The target is a DUF7344 domain-containing protein from Halorubrum: MQVIAGLSEGTVTEVADLRPRGTQPAEVEAELRETHLPRLDAAGYIEWDPETGTISKGPRFGELERELDDGLDGGRR

The starting antibody Fv, numbered sequentially along each chain, is: VH: EVQLVESGGGLVQPGGSLRLSCAASGFRLYFYAIHWVRQAPGKGLEWVAGIVPIDGTIYYADSVKGRFTISADTSKNTAYLQMNSLRAEDTAVYYCARDRIFDTPRIDYWGQGTLVTVSS VL: DIQMTQSPSSLSASVGDRVTITCRASQFVDSYNLAWYQQKPGKAPKLLIYGASTLQSGVPSRFSGSGSGTDFTLTISSLQPEDFATYYCQQSYFSSLTFGQGTKVEIK

This is the structural model for those sequences.
Amino acid sequence: MQVIAGLSEGTVTEVADLRPRGTQPAEVEAELRETHLPRLDAAGYIEWDPETGTISKGPRFGELERELDDGLDGGRR
Amino acid sequence: EVQLVESGGGLVQPGGSLRLSCAASGFRLYFYAIHWVRQAPGKGLEWVAGIVPIDGTIYYADSVKGRFTISADTSKNTAYLQMNSLRAEDTAVYYCARDRIFDTPRIDYWGQGTLVTVSS
Amino acid sequence: DIQMTQSPSSLSASVGDRVTITCRASQFVDSYNLAWYQQKPGKAPKLLIYGASTLQSGVPSRFSGSGSGTDFTLTISSLQPEDFATYYCQQSYFSSLTFGQGTKVEIK
Repeated sequence: MQVIAGLSEGTVTEVADLRPRGTQPAEVEAELRETHLPRLDAAGYIEWDPETGTISKGPRFGELERELDDGLDGGRR
Repeated sequence: EVQLVESGGGLVQPGGSLRLSCAASGFRLYFYAIHWVRQAPGKGLEWVAGIVPIDGTIYYADSVKGRFTISADTSKNTAYLQMNSLRAEDTAVYYCARDRIFDTPRIDYWGQGTLVTVSS
Repeated sequence: DIQMTQSPSSLSASVGDRVTITCRASQFVDSYNLAWYQQKPGKAPKLLIYGASTLQSGVPSRFSGSGSGTDFTLTISSLQPEDFATYYCQQSYFSSLTFGQGTKVEIK
């Protein structure tokens, strides 16, 4: 799930952007819409609008981005 | 440095139970997927279970569904695998593994494993 | 359920040889979700390649990955003594993972 990298780069603004070339099974999109996106939104990491399908950075996005950055590679040097 | 340390393996009779622990250090496991992957003696790798603490999702392989329970305690930075109704075919080295699921998925760190032997 | 089948199951090769290992999925796999691991006896697996073709930091450039859809390939351009190991492909969807059965690379 490339949500964080896509939001950071500006290449993801909608849930449709997480399905490259339409190759993912329908249950994958359903799981995104029903579970992952709502839970990340409720925790404040993203802003998810199920009516429009839009995704943007939430107020806590920086915490997730910082944790997944290169500085988490077993040494921050 | 990133480390994953498994513990709790041992010898157990069929039908018995064990609880494995995976203590994480050098990172906050809340932001990653944590997997248990097992390897029977002389065999290949078999994924067992995964947990994504940040969104609360949990996945199991069909071979362990209903018998094994994965969990995480983010305040202790530790994941667990509760294994019930153990069978001889569950005999394996059990690895704890960190997955960068919110980036390009990849298991970038593995523990050294803990041996579980299910025998009479 | 996606099955990953590797070919060959084992091979013998000499230092300096070009080695090619294939991984076939039972259905379409997004390249983004395909990784390769190396495992030496008594050791935990080690990540080599992710996203089908991206080399993990610290992995020698003689390793490369390619392919898409149902057919993926790991190539070692010039086999070294430390490369004698077992190699696994792996696919993932939302932390539901499947490994290939492994390919053992042995000294000829």

All structures and changes in binding here are predicted, not measured.

## Candidate 1: heavy 59

Heavy Tyr59→Ile behaves as a compromised binder in the prediction. The tyrosine lies against target Glu31 and hydrogen-bonds to it and to His36. Isoleucine cannot form those side-chain bonds, a plausible cause, although this candidate cannot be placed reliably on the target. The starting design remains the reference, our best design so far.

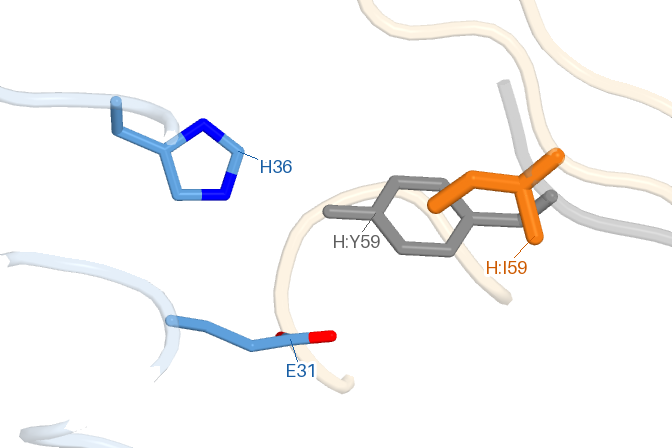
Heavy Tyr59→Ile near target Glu31 and His36, with the old side chain gray, the new one orange and target residues blue. Dashes in these pictures mark polar contacts in a single prediction; the text follows the consensus of the predictions, so the two can differ.

## Candidate 2: heavy 55 and 103

Heavy Asp55→Leu with heavy Asp103→Ser yields a stronger predicted binder. In CDR-H2, leucine trades a hydrogen bond to target His36 for nonpolar contact with His36 and Leu40, keeping the backbone bond to Arg39. Position 103 only grazes the target either way. A hydrophobic side chain may suit this patch, but the effects are not separated. Both mutations enter the reference.

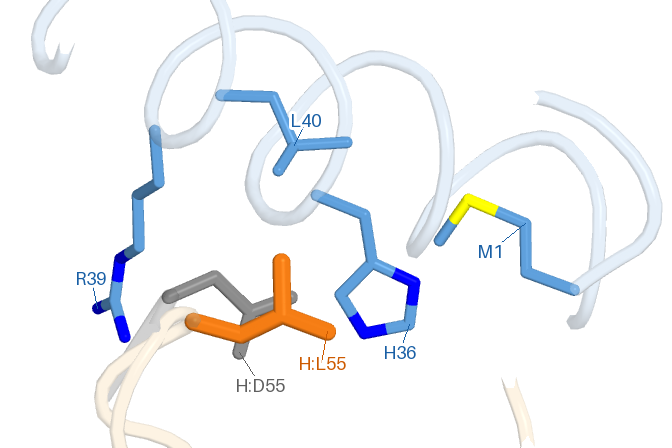
Heavy Asp55→Leu beside target His36, Arg39 and Leu40.

## Candidate 3: heavy 31

There is reason to expect that heavy Phe31→Leu makes binding much weaker. The CDR-H1 phenylalanine spans target Tyr45, Leu64 and Glu67. Leucine misses Tyr45, and heavy Tyr32 and Tyr59 lose hydrogen bonds, suggesting that the ring helps seat the wider interface. We keep the reference.

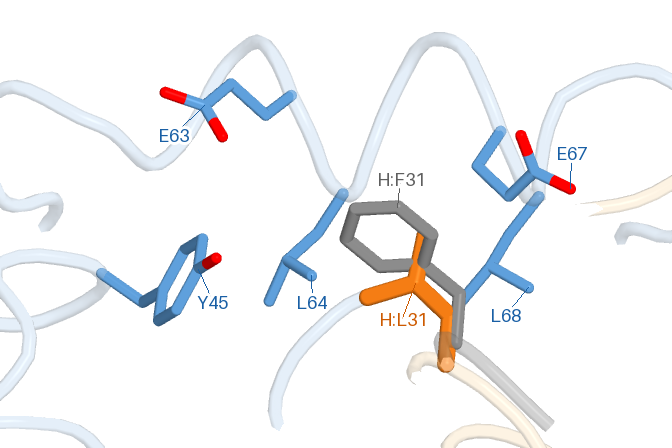
Heavy Phe31→Leu among target Tyr45, Leu64 and Glu67.

## Candidate 4: heavy 31 and 54

With heavy Phe31→Pro and heavy Ile54→Val, the antibody is predicted to bind far less strongly. Proline reaches target Leu68 but loses Tyr45, and the shorter valine loses Leu40. The binder shifts, and heavy Arg28 gives up its bonds to target Glu67. Either smaller side chain could be responsible, and neither is kept.

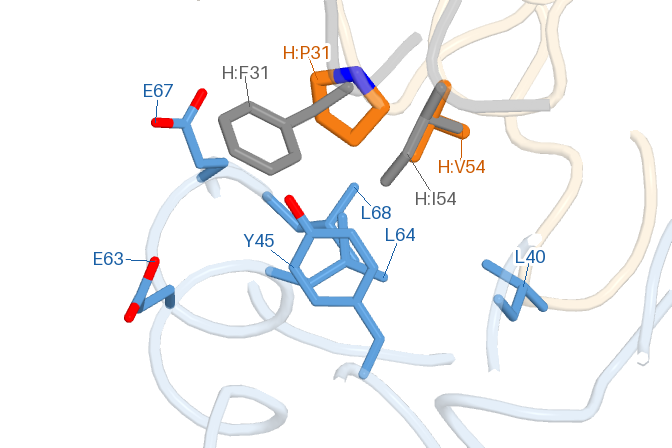
Heavy Phe31→Pro and Ile54→Val with target Leu40, Tyr45, Leu64 and Leu68.

## Candidate 5: light 95

The light Ser95→Tyr variant is predicted to bind more avidly than the reference. This CDR-L3 serine has no steady contact, whereas tyrosine rests against target Val28, Glu31 and His36. Light Phe28 and Tyr93 also gain contact with target Pro20. The ring probably fills unused space along the helical surface, and it joins the reference.

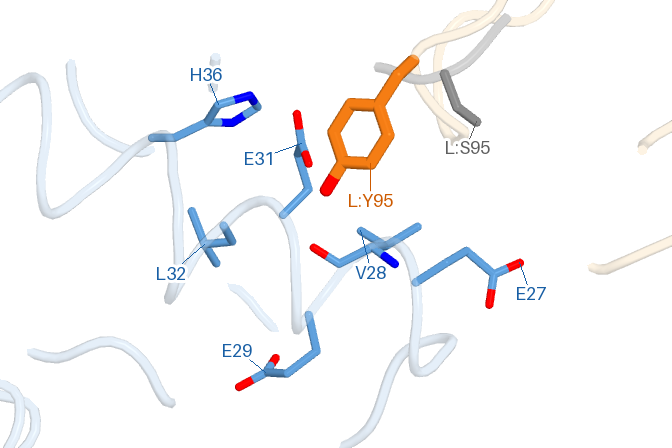
Light Ser95→Tyr against target Val28, Glu31 and His36.

## Candidate 6: heavy 101

Heavy Ile101→Tyr is modelled as equivalent to the reference. The CDR-H3 isoleucine makes a backbone-to-backbone hydrogen bond with target Met1. Tyrosine instead leans on Met1 and bonds to His36, while heavy Tyr59 loses its own His36 bond. Gains and losses appear to cancel, so Ile101 stays.

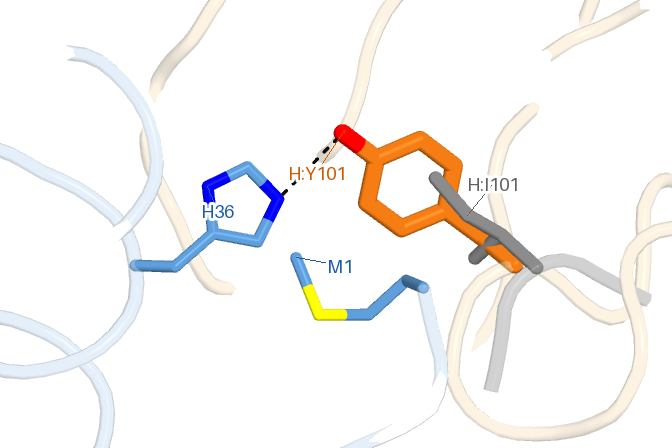
Heavy Ile101→Tyr near target Met1 and His36.

## Candidate 7: heavy 32 and 103

Heavy Tyr32→Arg with heavy Ser103→Ala leaves a far weaker predicted binder. The tyrosine covers target Glu67 and Leu68, which arginine merely brushes despite its charge complementing the glutamate. Position 103 stays peripheral, and the binder moves. Losing the ring is the likelier cause, though it is not isolated. The reference stands.

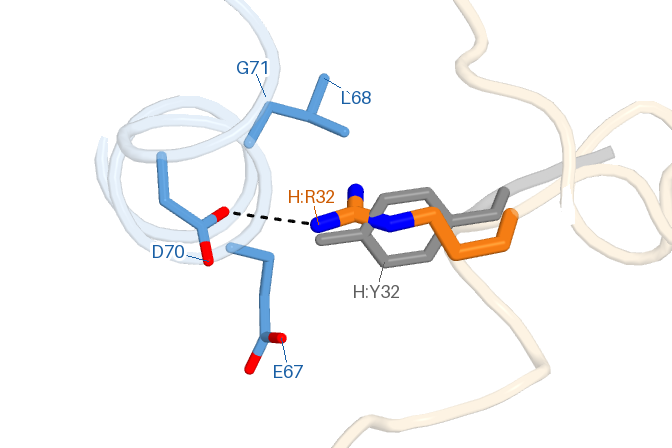
Heavy Tyr32→Arg near target Glu67, Leu68 and Gly71.

## Candidate 8: light 32 and 95

We can expect light Tyr32→Gln with light Tyr95→Gln to weaken binding. Gln32 replaces ring contact with a hydrogen bond to target Gln2, while Gln95 leaves Val28 and His36 and hardly reaches Glu31. One new polar bond apparently cannot repay the lost aromatic surface. Both tyrosines stay.

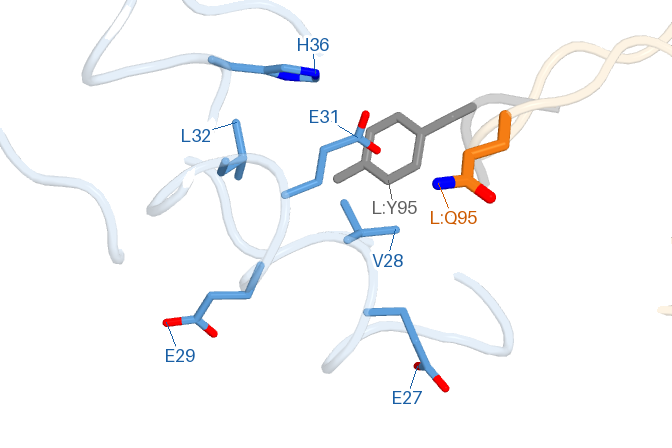
Light Tyr95→Gln near target Val28, Glu31 and His36.

## Candidate 9: heavy 31

If the current reference receives heavy Phe31→Leu, it is predicted to bind much less strongly. This time both side chains touch the same target residues, Leu64 and Glu67, so the local contacts do not explain the drop. Farther away, light Phe28 and Tyr93 lose target Pro20, hinting again that the ring steadies the whole complex. Phe31 remains.

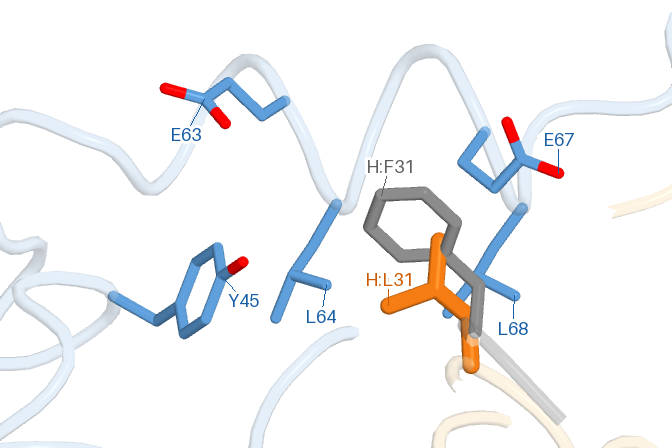
Heavy Phe31→Leu beside target Leu64 and Glu67.

## Candidate 10: heavy 31 and light 94

The variant with heavy Phe31→Trp and light Phe94→Pro is expected to bind far less avidly. Tryptophan adds contact with target Tyr45 and Glu63, but heavy Arg28 loses its backbone bond to Glu67. In CDR-L3, proline all but abandons the target Pro25, Glu27 and Val28 patch that phenylalanine covers. The pairing prevents a verdict on tryptophan alone, and the reference is unchanged.

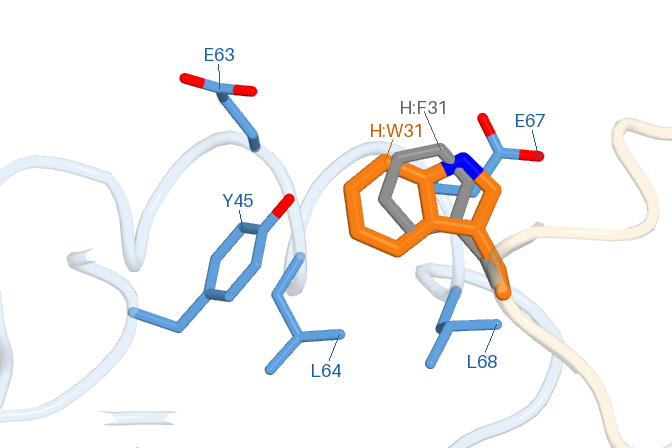
Heavy Phe31→Trp among target Tyr45, Glu63, Leu64 and Glu67.

## Candidate 11: heavy 101

Heavy Ile101→Gly behaves as a severely compromised binder in the model. The backbone bond to target Met1 disappears, the binder shifts, and heavy Phe102 loses Met1 and Leu64. Since tyrosine forfeits the same bond harmlessly, the likelier problem is that flexible glycine leaves CDR-H3 poorly supported. We retain isoleucine.

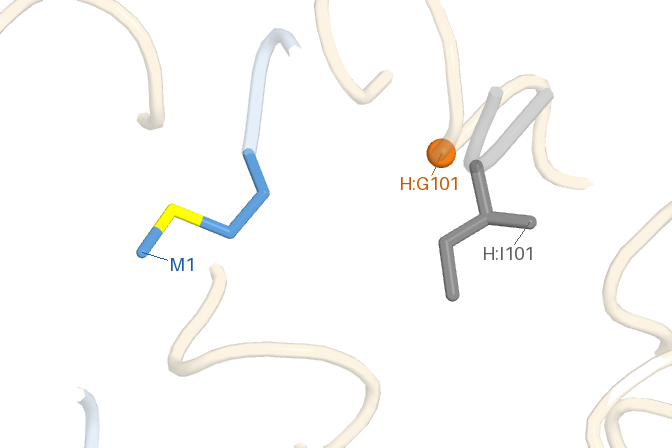
Heavy Ile101→Gly next to target Met1.

## Candidate 12: heavy 101 and light 94

Heavy Ile101→Leu with light Phe94→Arg gives a weaker predicted binder. Leucine preserves the backbone bond to target Met1. Arginine keeps Pro25 and forms a salt bridge with Glu27, but loses Val28. An exposed ion pair may be worth less than the ring's nonpolar contact, though leucine could share the blame. Neither is adopted.

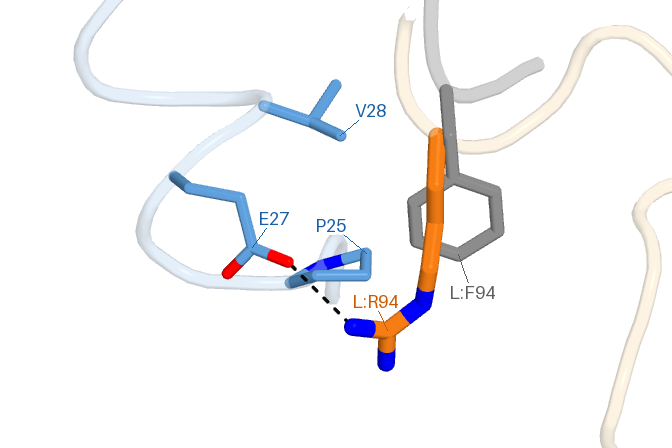
Light Phe94→Arg beside target Pro25, Glu27 and Val28.

## Candidate 13: heavy 57 and light 94

Heavy Thr57→Ser with light Phe94→Tyr is expected to make binding weaker. Serine gains a hydrogen bond to target His36, where threonine has little contact of any kind. Tyrosine holds Val28 but loses Pro25 and Glu27, so even an added hydroxyl may disturb the ring's fit. The effects are not separable, and the reference holds.

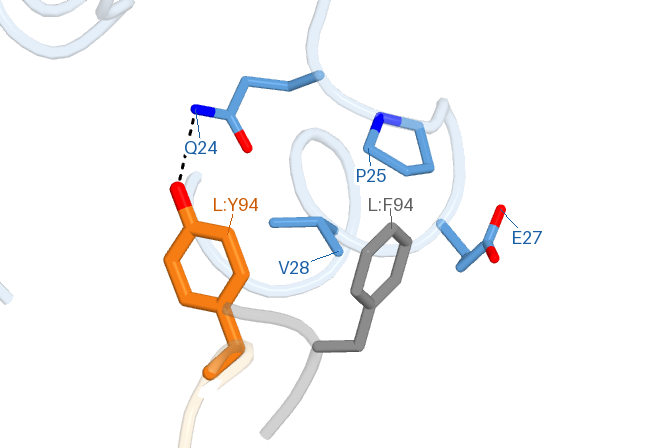
Light Phe94→Tyr near target Pro25, Glu27 and Val28.

## Candidate 14: heavy 101 and 103

Given heavy Ile101→Val and heavy Ser103→Asp, the antibody is predicted to bind about as strongly as before. Valine keeps the backbone bond to target Met1, and position 103 remains marginal, although heavy Phe102 loses Leu64 and Leu68. That aspartate returns without evident cost hints that Leu55 mattered more in candidate 2. Neither mutation is carried forward.

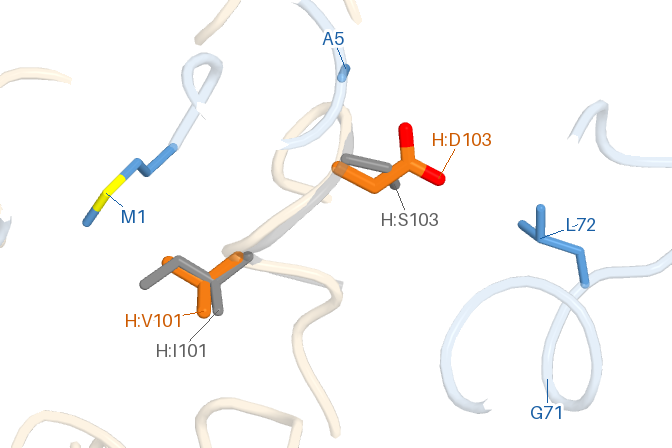
Heavy Ile101→Val and Ser103→Asp near target Met1 and Ala5.

## Candidate 15: heavy 102 and light 93

The heavy Phe102→Ala and light Tyr93→Phe variant is predicted to bind much less avidly. Phe102 sits among target Met1, Ile4, Leu64 and Leu68, and alanine retains only Ile4 and Leu68. Without its hydroxyl, light 93 loses a hydrogen bond to target Gln24, along with contact to Pro20 and Pro25. The binder shifts, plausibly through both losses, and we keep the reference.

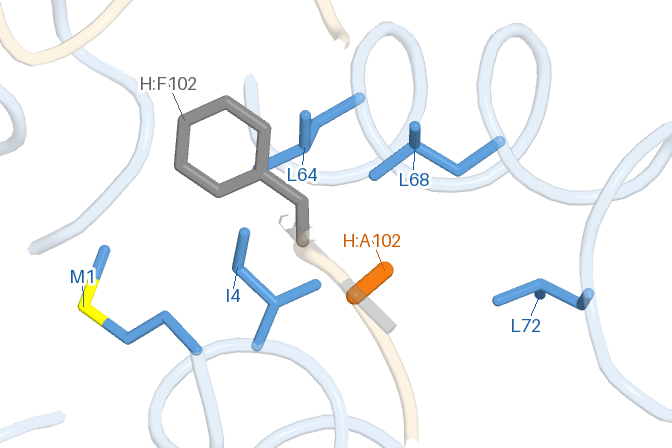
Heavy Phe102→Ala among target Met1, Ile4, Leu64 and Leu68.

## Candidate 16: heavy 56 and 100

Heavy Gly56→Glu with heavy Arg100→Ala is modelled as an improved binder. Glutamate keeps the backbone bond to target Arg39 and adds a salt bridge to it. Alanine gives up the arginine's contact with target Gly71, and heavy Arg28 and Ile101 lose backbone bonds. The new charge pair is an appealing explanation, but is not tested alone. Both mutations enter the reference.

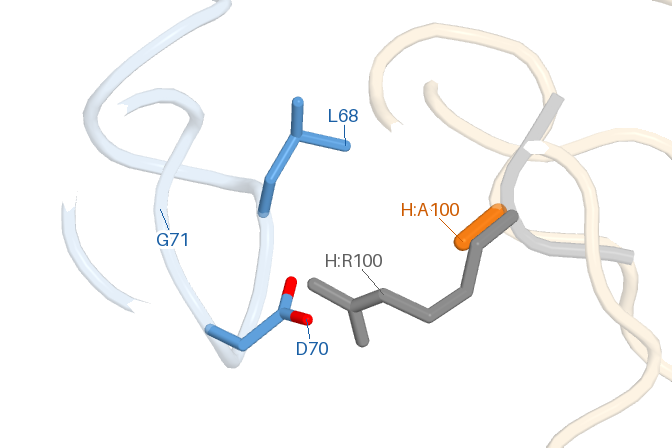
Heavy Arg100→Ala near target Leu68, Asp70 and Gly71.

## Candidate 17: heavy 30

Heavy Tyr30→Asp leaves the antibody a weaker predicted binder. Tyrosine only skims target Tyr45 and aspartate makes no steady contact, so direct contacts explain little. Heavy Arg28 does lose its salt bridge to target Glu67, perhaps because the nearby negative charge competes for it. Tyr30 stays.

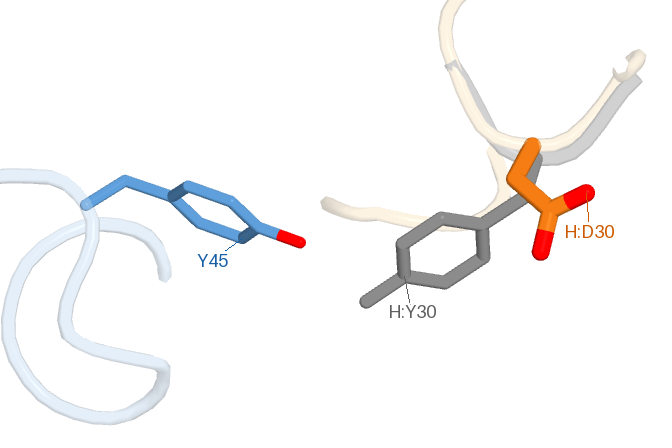
Heavy Tyr30→Asp near target Tyr45.

## Candidate 18: heavy 55 and light 94

There is reason to expect that heavy Leu55→Phe with light Phe94→Leu makes binding far weaker. Phe55 reaches target Met1 as well as His36, Arg39 and Leu40, but the binder shifts and both heavy 55 and Glu56 lose their backbone bonds to Arg39. Leu94 keeps only target Pro25. Crowding at one site and underfilling at the other may both contribute. Neither mutation is kept.

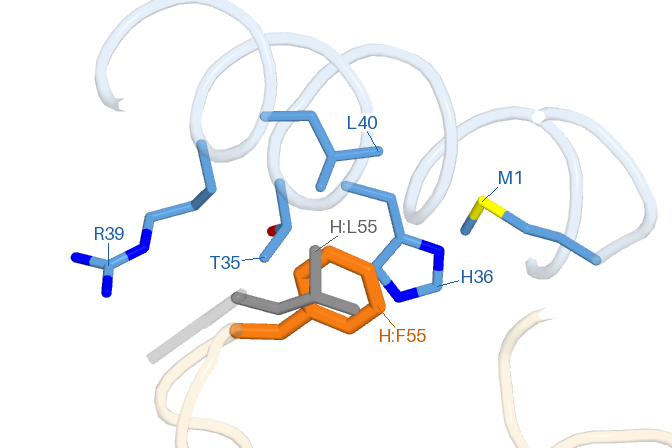
Heavy Leu55→Phe among target Met1, His36, Arg39 and Leu40.

## The resulting design

The best design is candidate 16, which carries heavy Asp55→Leu, Gly56→Glu, Arg100→Ala and Asp103→Ser, plus light Ser95→Tyr. It is predicted to bind far better than the starting antibody, with a confidently modelled interface.

Its sequence is: VH: EVQLVESGGGLVQPGGSLRLSCAASGFRLYFYAIHWVRQAPGKGLEWVAGIVPILETIYYADSVKGRFTISADTSKNTAYLQMNSLRAEDTAVYYCARDAIFSTPRIDYWGQGTLVTVSS VL: DIQMTQSPSSLSASVGDRVTITCRASQFVDSYNLAWYQQKPGKAPKLLIYGASTLQSGVPSRFSGSGSGTDFTLTISSLQPEDFATYYCQQSYFYSLTFGQGTKVEIK

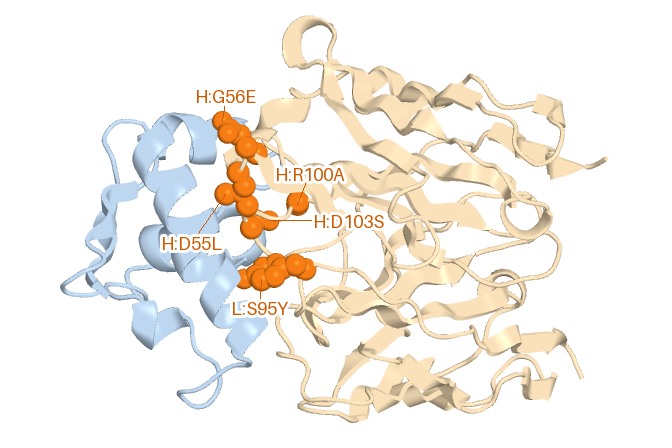
The final complex, with the target pale blue, the binder pale orange and side chains that differ from the start as orange spheres.

## What the target asks of a binder

The predictions favor well-fitted rings over the target's nonpolar patches. Heavy Phe31 covers target Leu64 and Glu67, and heavy Phe102 meets Ile4, Leu40 and Leu68. Light Tyr93, Phe94 and Tyr95 together span the surface from target Pro20 through Val28 to His36. The single-mutation evidence is clearest for heavy Phe31 and light Tyr95.

Around target His36, Arg39 and Leu40, the favored arrangement is a moderately sized hydrophobic residue at heavy 55 beside an acidic one at 56, although each arrived with a second mutation. Heavy Tyr59 supplies hydrogen bonds to target Glu31 and His36, while heavy Arg28 and Tyr32 hold Glu67 through a salt bridge and a bond to its backbone. Heavy 101 accepts isoleucine, valine or tyrosine, and heavy 103 appears to tolerate serine or aspartate.

The predictions argue against glycine at heavy 101, aspartate at heavy 30, and shrinking the interface rings or exchanging them for polar side chains. Every candidate that alters light Phe94 fares worse, though always with another mutation present. A new local contact is not enough if the binder loses its seating elsewhere.